Interviewer: What surface does this 94-residue minibinder cover on the bacterial sensor protein FixL?

The target sequence is: MNSAMHTKSPIDFEQLVDVIGDAVVISDASGAITLWNPAAARMFGFTPEEALGNSLDLIIPERLRGRHWSGYEKTMATGETRYGHDVLRVPAVHKDGRSLSIAFTVALLHSSGPEQSVTGIVAVIRDETSRFTEERNLRKRLAELEAKSGA

The starting binder is: QSPVEQLQDDLLHIARQLDAQEAAIARAGGEDAPELKEEVFERAKAEGREYKDAHKAELRRLIRENPGDEELRRKYERQIDHLDDLFDFAFGRR

Computed backbone of the complex, before any changes:
């Protein structure tokens, strides 16, 4: 008889997701938003009431929606992501229409049964708009200074 | 910064310029707006392709300069594939 005792402190996972400073967004197999934490509301400007049950199209630039959904459907069908845990960087859109530059990772959620079918996708998202803009401005200034010194 | 990260930054820059151009076209209005939007998209795509092709060419050069290094070749070939994927996501057809 293999006796193993496991004791762990209870974790309030809803509170954990609520206090995380990065946006946490979950969407189901149909692409409908099923979790939208407080950081997502601050980052994208949509309240949970406006986001839950709606499509990720809320935050995806129109020109990218077709490509996004093509990849989403492939992921749901295969149960695999091409990029694993790599950080992906893309544009996104705030509720007020302004452009965002975001960095994110994705993870798959599976059913608890023996099928282990994919039931949703989790995105953990950081807004890099200010950092991206500052880095591009610095590069531009350096290139201008190097061009003047080489002339 | 890797060629993959560099292309991601280049494509983000092009995307922000494209968004600004499309917003300006929408503000101006007029019957030519759809044609102008298509034109600025195709210009953005051509610019993105030039960045992608330049990064791929550099990786291919590094492979050629290191014959027999199979680990390096496989690493850079995976990066070349990733560069294609980034461009196709940003500008690929439906």
């Amino acid at each position: 008889m293999n006796s193993a005792m496991h004791t762990k402190s209870p974790i309030d996972f809803e509170q954990l997701v609520d206090v995380i400073g990065d946006a946490v967004v979950i969407s189901d197999a149909s692409g409908a938003i099923t979790l939208w934490n407080p950081a997502a509301a601050r980052m994208f400007g949509f309240t949970p009431e406006e986001a839950l049950g709606n499509s990720l199209d809320l935050i995806i630039p129109e020109r990218l929606r077709g490509r996004h959904w093509s990849g989403y459907e492939k992921t749901m069908a295969t149960g695999e992501t091409r990029y694993g845990h790599d950080v992906l960087r893309v544009p996104a859109v705030h509720k007020d229409g302004r452009s965002l530059s975001i960095a994110f990772t994705v993870a798959l959620l599976h059913s608890s049964g023996p099928e282990q079918s994919v039931t949703g996708i989790v995105a953990v998202i950081r807004d890099e708009t200010s950092r991206f803009t500052e880095e591009r401005n610095l590069r531009k200034r350096l290139a201008e200074l190097e061009a003047k010194s080489g002339a | 910064q890797s060629p993959v990260e560099q292309l991601q930054d280049d494509l983000l820059h092009i995307a922000r310029q494209l968004d600004a151009q499309e917003a300006a076209i929408a503000r101006a209005g007029g019957e030519d707006a759809p044609e102008l939007k298509e034109e600025v998209f195709e210009r953005a795509k051509a610019e993105g392709r030039e960045y992608k092709d330049a990064h791929k060419a550099e990786l291919r050069r590094l492979i050629r300069e290191n014959p027999g290094d199979e680990e390096l070749r496989r690493k850079y070939e995976r990066q070349i594939d990733h560069l294609d994927d980034l461009f196709d996501f940003a500008f690929g057809r439906r």

Designer: An arginine-rich surface with nonpolar patches. Binder helix 1 lies over target Val90, Pro91 and Phe132, while helix 3 meets target Leu64, Arg67 and Tyr83. All structures and outcomes here are computed predictions, unverified by measurement. Each variant is compared with the best design so far, the baseline.

Interviewer: Summarise what L12V+H13Q+D81W+G92E does to binding.

Designer: Reduced binding is predicted. In the baseline, binder Leu12 covers target Val90, Pro91 and Phe132, His13 meets target Arg136, and the Gly92 backbone hydrogen-bonds to target Arg67. Binder Asp81 has no lasting contact. The variant cannot be placed reliably, and no single swap can be blamed.

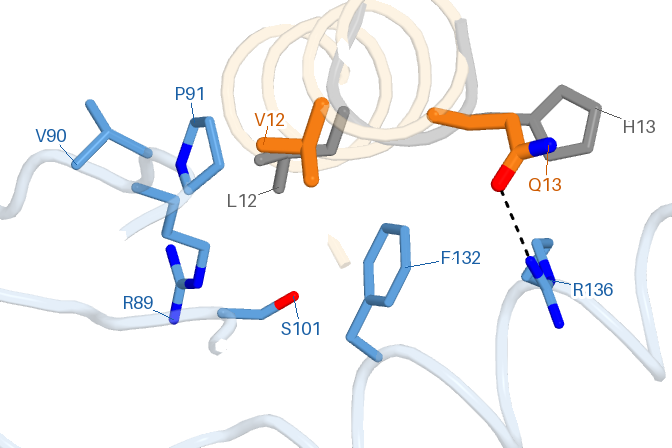
L12V+H13Q near target Val90, Phe132 and Arg136, with old side chains gray, new ones orange and target residues blue. Only one of the repeated predictions is pictured each time, with dashes for its possible hydrogen bonds; the discussion ignores those that don't recur across predictions.

Interviewer: What would you expect D9F+H82F to do to binding strength?

Designer: Probably strengthen it greatly. Binder Asp9 forms a salt bridge with target Arg139 but sits near the like-charged Glu135. Phe9 instead rests against target Arg89, Arg131, Phe132 and Glu135. Binder Phe82 keeps histidine's contact with target Tyr83 and adds Asp86 and Leu88. Less repulsion and more buried surface could explain the gain. Both swaps enter the baseline.

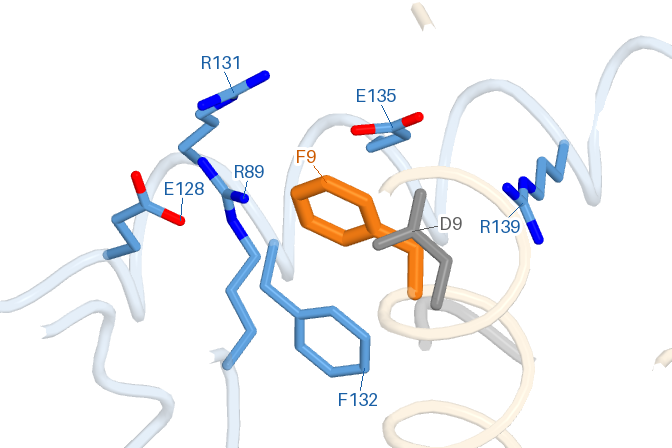
D9F beside target Arg89, Arg131, Phe132 and Glu135.

Interviewer: Is L12K+D85P+D88N+F89R likely to harm binding?

Designer: Yes, likely severely, and no dependable bound arrangement emerges. Binder Leu12 and Phe89 both cover target Val90, so positive charges there would face nonpolar surface flanked by arginines. Proline removes binder Asp85's salt bridge to target Arg82 and may distort helix 3, while binder Asp88 only grazes target Arg67. Their effects cannot be separated.

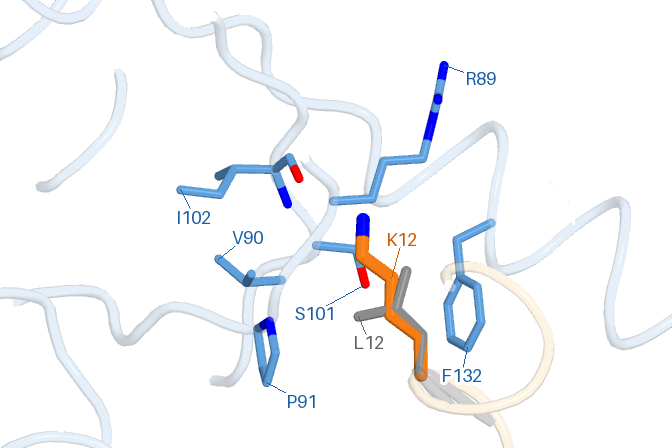
L12K overlaid on the baseline pose, near target Val90, Pro91 and Phe132.

Interviewer: Would F9D outcompete the baseline for the target?

Designer: No, it is predicted to lose. Aspartate regains the salt bridge to target Arg139 and still touches Phe132, but gives up the ring's packing against Arg89, Arg131 and Glu135. Binder Glu5 also loses its bridge to target Arg89. Since binder Phe82 stays, this reversal shows that Phe9 contributes in its own right.

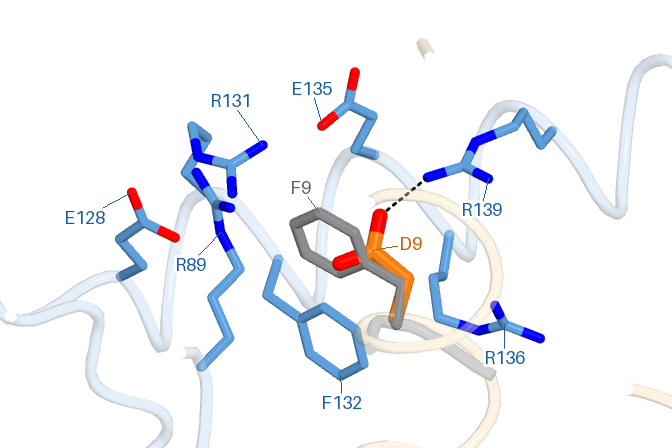
F9D beside target Arg89, Phe132, Glu135 and Arg139.

Interviewer: What is the binding consequence of F89Q?

Designer: Greatly reduced binding, as modelled. Binder Phe89 nestles among target Leu64, Arg67, His68 and Val90. Glutamine retains only the backbone hydrogen bond to Arg67, and binder Gln8 loses its bond to the backbone of target Arg89. A flexible polar side chain seems a poor substitute for the ring.

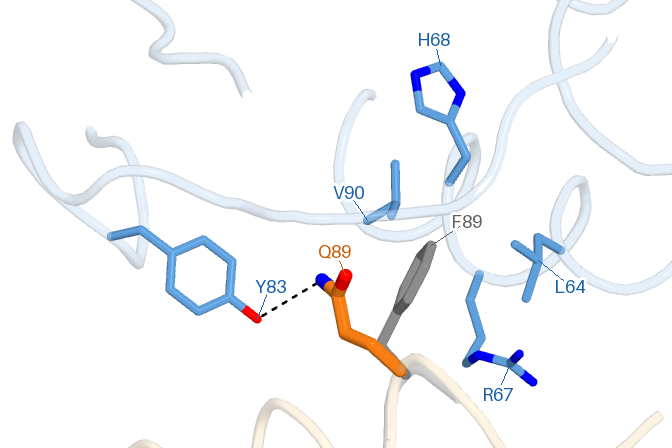
F89Q among target Leu64, Arg67, His68 and Val90.

Interviewer: How would you expect G92Q to affect binding, if at all?

Designer: Probably weaken it sharply. Binder Gly92, in the loop after helix 3, bonds to target Arg67 through its backbone, and the variant has no trustworthy placement. Glycine adopts backbone angles that are difficult for other residues, and this loop may need that freedom.

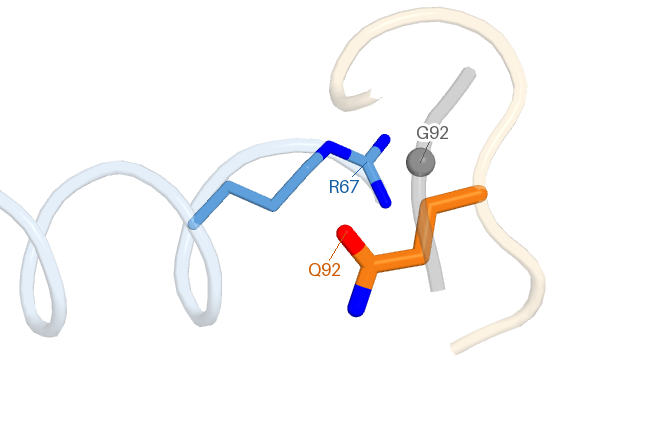
G92Q overlaid on the baseline pose, beside target Arg67.

Interviewer: Is F91G likely to be harmful?

Designer: Yes, likely harmful. Binder Phe91 only brushes target Arg67, yet with glycine that contact goes and the binder shifts. New hydrogen bonds reach target Arg63, Tyr83 and Ser99, while contacts with Arg89 and Asp86 are lost. The ring may support the binder's own shape, or glycine may loosen the helix end.

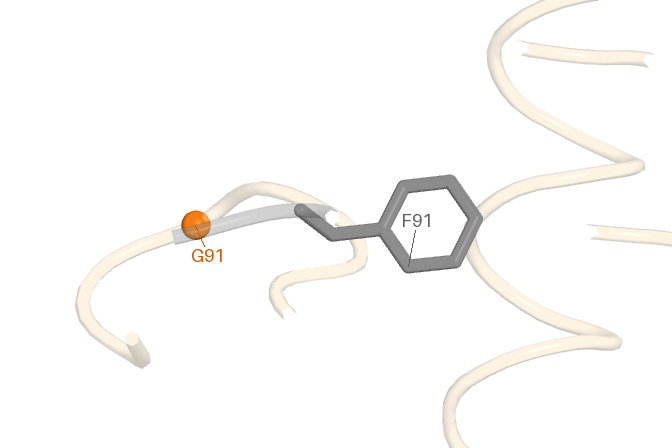
F91G with the earlier binder laid onto the variant's pose and no target residue close enough to draw.

Interviewer: Would L12F+D19P+D88P+F89Y outcompete the baseline?

Designer: No, it is expected to lose badly, with its position on the target unresolved. Binder Asp19's salt bridge to target Arg63 is removed, and both binder residues covering target Val90 grow larger. Each contacting helix also receives a proline, which interrupts helical hydrogen bonding. That is a plausible cause, but the swaps cannot be judged individually.

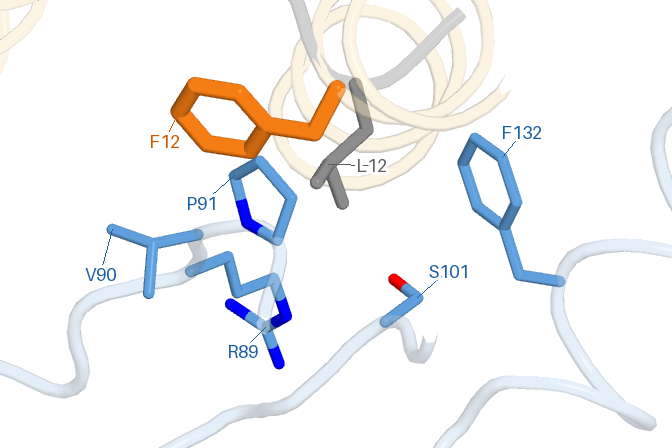
L12F near target Val90, Pro91, Ser101 and Phe132.

Interviewer: Sum up the effect of D19N.

Designer: Much weaker predicted binding. Asparagine is about the size of aspartate but lacks the charge that pairs binder Asp19 with target Arg63. That change alone leaves no reliable complex, suggesting the salt bridge is an anchor.

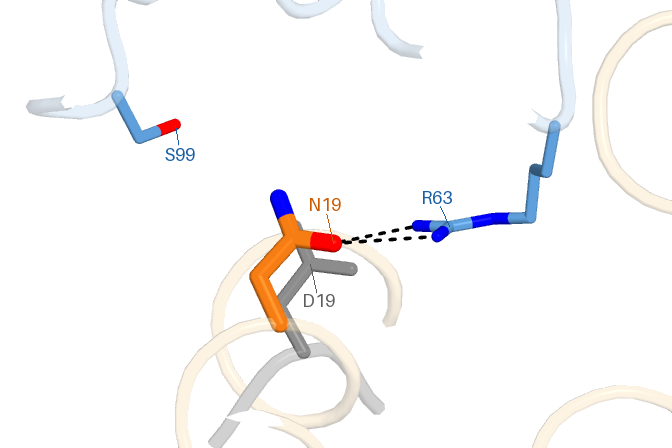
D19N near target Arg63 and Ser99.

Interviewer: What should F91L+G92E do to binding strength?

Designer: Probably lower it greatly, with no convincing fit remaining. Both binder positions lie by target Arg67, so glutamate might look complementary. But glutamine at 92 also fares poorly, which suggests that losing glycine matters more than adding charge. Leucine's share is unknown.

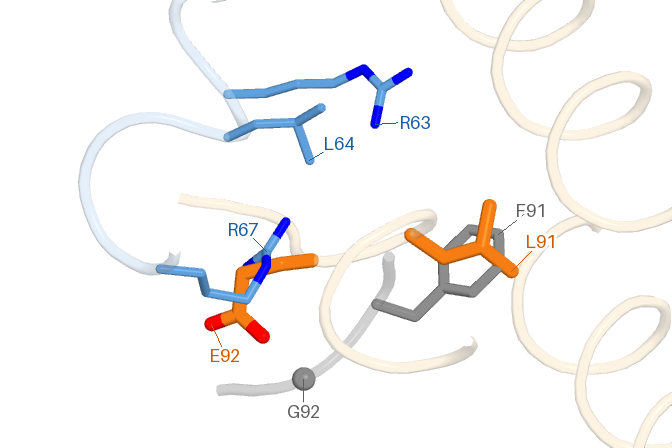
F91L+G92E overlaid on the baseline pose, near target Arg63, Leu64 and Arg67.

Interviewer: Is F91Y likely to hurt binding?

Designer: Yes, likely a great deal. Tyrosine adds just a hydroxyl, yet the binder's placement becomes uncertain. The faint contact between binder Phe91 and target Arg67 does not explain this.

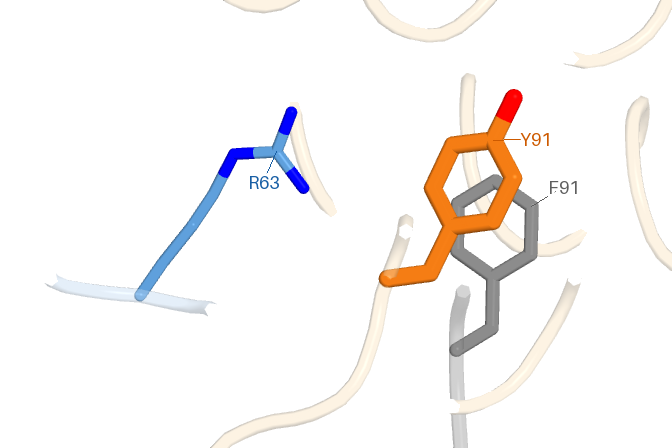
F91Y near target Arg63.

Interviewer: Would Q8E+L12D beat the baseline for the target?

Designer: No, it is predicted to fall far behind, without a dependable binding position. Binder Gln8 lies against target Leu88 and Arg89, bonding to the latter's backbone, and Leu12 covers target Val90, Pro91, Ser101 and Phe132. Burying aspartate on that mostly nonpolar patch is probably costly, though neither swap is isolated.

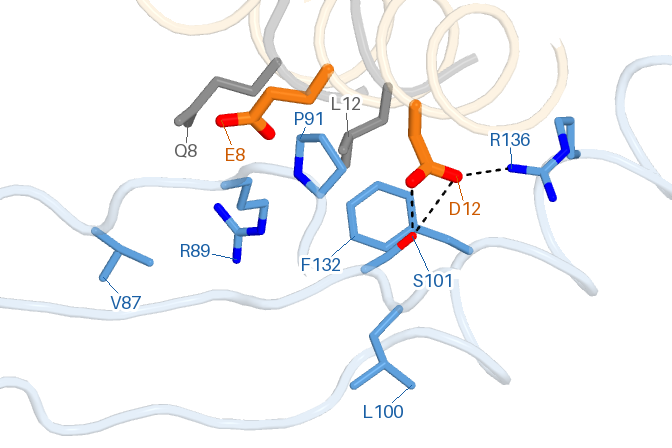
Q8E+L12D near target Val87, Arg89, Pro91 and Phe132.

Interviewer: Summarise the binding consequence of F89Y.

Designer: Enhanced binding is predicted, and Tyr89 joins the baseline. It keeps phenylalanine's contacts with target Leu64, Arg67, His68 and Val90, including the backbone hydrogen bond. Elsewhere, binder Phe9 trades target Arg89 and Arg131 for Arg136 and Arg139. These contacts do not clearly explain the gain. The same swap appears in the variant with two prolines, so a poor combination can conceal a useful member.

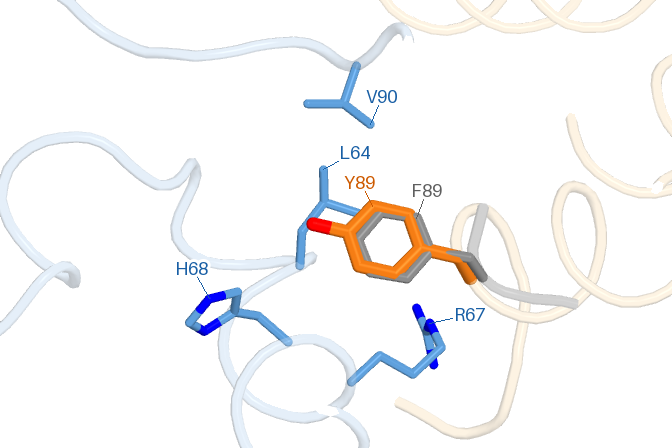
F89Y among target Leu64, Arg67, His68 and Val90.

Interviewer: What would you expect from L7F+H13F+R16E+E22L?

Designer: Probably stronger binding. Binder Arg16 sits near the like-charged target Arg136, whereas Glu16 forms a salt bridge with it, though contacts with target Ser99 and Ser101 go. Binder Phe13 exchanges histidine's hydrogen bond to target Arg136 for packing against that residue and Phe132. Binder position 7 has no lasting contact either way, and Leu22 gains only a light touch on target Arg63. The charge reversal and the ring at 13 are plausible contributors, but the credit belongs to the set, and all four carry forward.

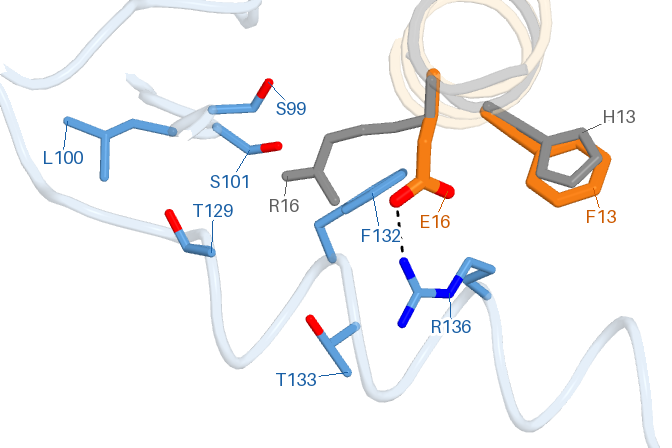
H13F+R16E near target Ser101, Phe132 and Arg136.

Interviewer: Is F9W+F13V+D19Y+D88G likely to harm binding?

Designer: Yes, likely very harmful, with no clear bound arrangement. The binder's rings at 9 and 13 both meet target Phe132, and one grows while the other disappears. Glycine may loosen helix 3. The bridge to target Arg63 goes too, which might suffice, judging by D19N.

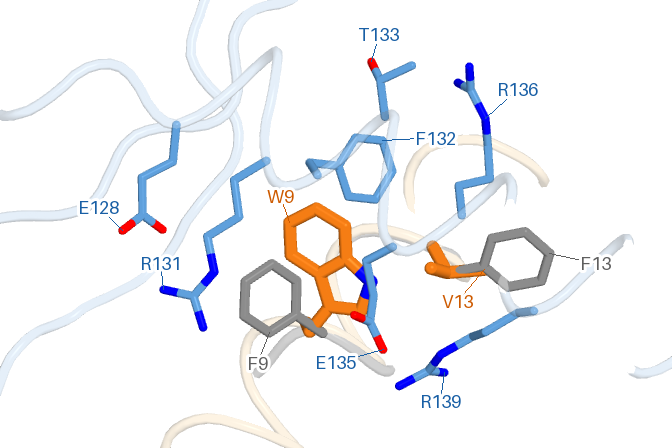
F9W+F13V overlaid on the baseline pose, near target Arg131, Phe132 and Arg136.

Interviewer: Would F9Y+D19W outcompete the baseline?

Designer: No, it is expected to lose heavily and cannot be positioned with confidence. Tyrosine could in principle preserve binder Phe9's packing around target Phe132, but tryptophan cannot replace binder Asp19's charge opposite target Arg63. I suspect the second swap, without clearing the first.

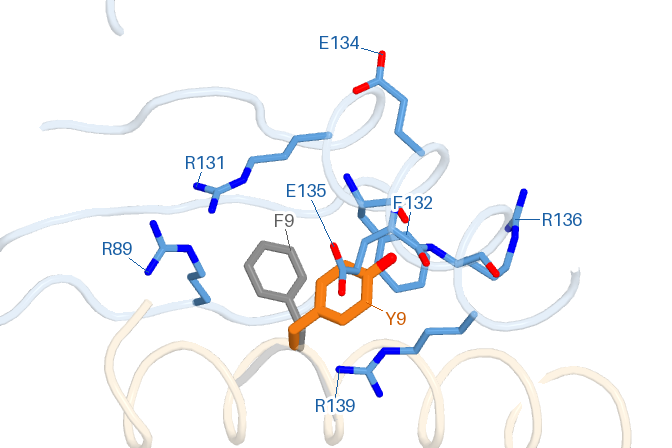
F9Y beside target Arg89, Arg131, Phe132 and Glu135.

Interviewer: Sum up what Q1M does to binding.

Designer: Essentially unaltered binding, as computed. Binder Gln1 skims target Arg131 and Glu135. Methionine settles against Glu135, and binder Leu18 picks up target Arg63. Perhaps a contact at a mobile chain end is worth little. The baseline stays.

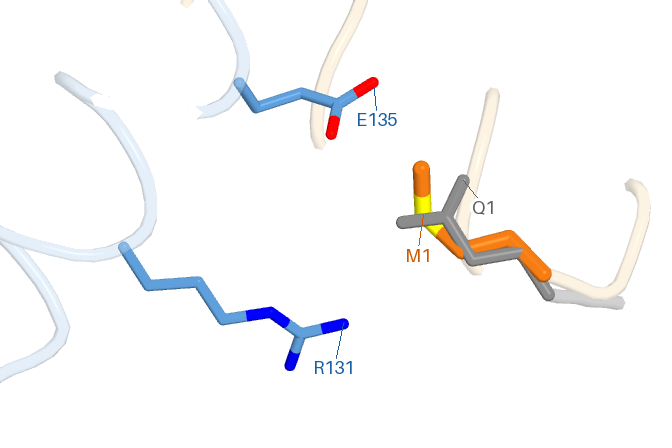
Q1M near target Arg131 and Glu135.

Interviewer: Which design is best overall?

Designer: The one carrying L7F+D9F+H13F+R16E+E22L+H82F+F89Y. It is predicted to bind far better than the start, with a confidently modelled interface.

Its sequence is: QSPVEQFQFDLLFIAEQLDAQLAAIARAGGEDAPELKEEVFERAKAEGREYKDAHKAELRRLIRENPGDEELRRKYERQIDFLDDLFDYAFGRR

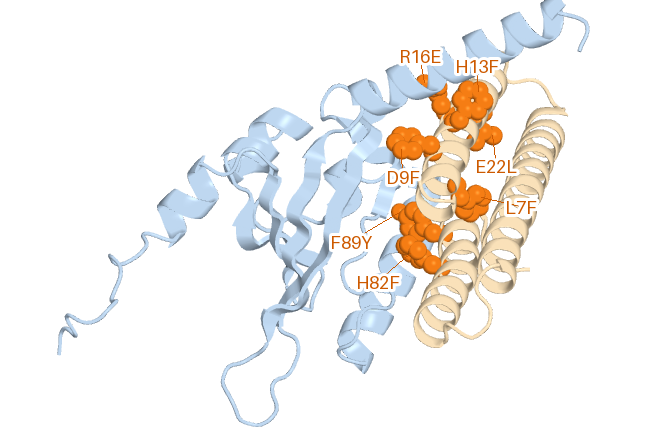
The whole final complex, with the target pale blue, the binder pale orange and side chains that differ from the start as orange spheres.

Interviewer: What does this target want from a binder?

Designer: The predictions favor nonpolar packing bordered by acids. On binder helix 1, that means phenylalanines at 9 and 13 and leucine at 12 around target Phe132. On helix 3, it means Phe82 against target Tyr83 and Leu88, and an aromatic ring at 89, preferably tyrosine, against target Leu64, Arg67, His68 and Val90.

The binder's acids pair with the target's arginines: Glu5 with Arg89 and Arg131, Asp10 with Arg139, Glu16 with Arg136, Asp19 with Arg63, and Asp85 with Arg82.

Single swaps give the clearest support for binder Phe9, Asp19, Tyr89, Phe91 and Gly92. The predictions argue against neutralising Asp19, removing the ring at 89, or disturbing Phe91 and Gly92, however little target they touch. Less directly, from combined swaps, they disfavor charge at position 12 and prolines in the contacting helices.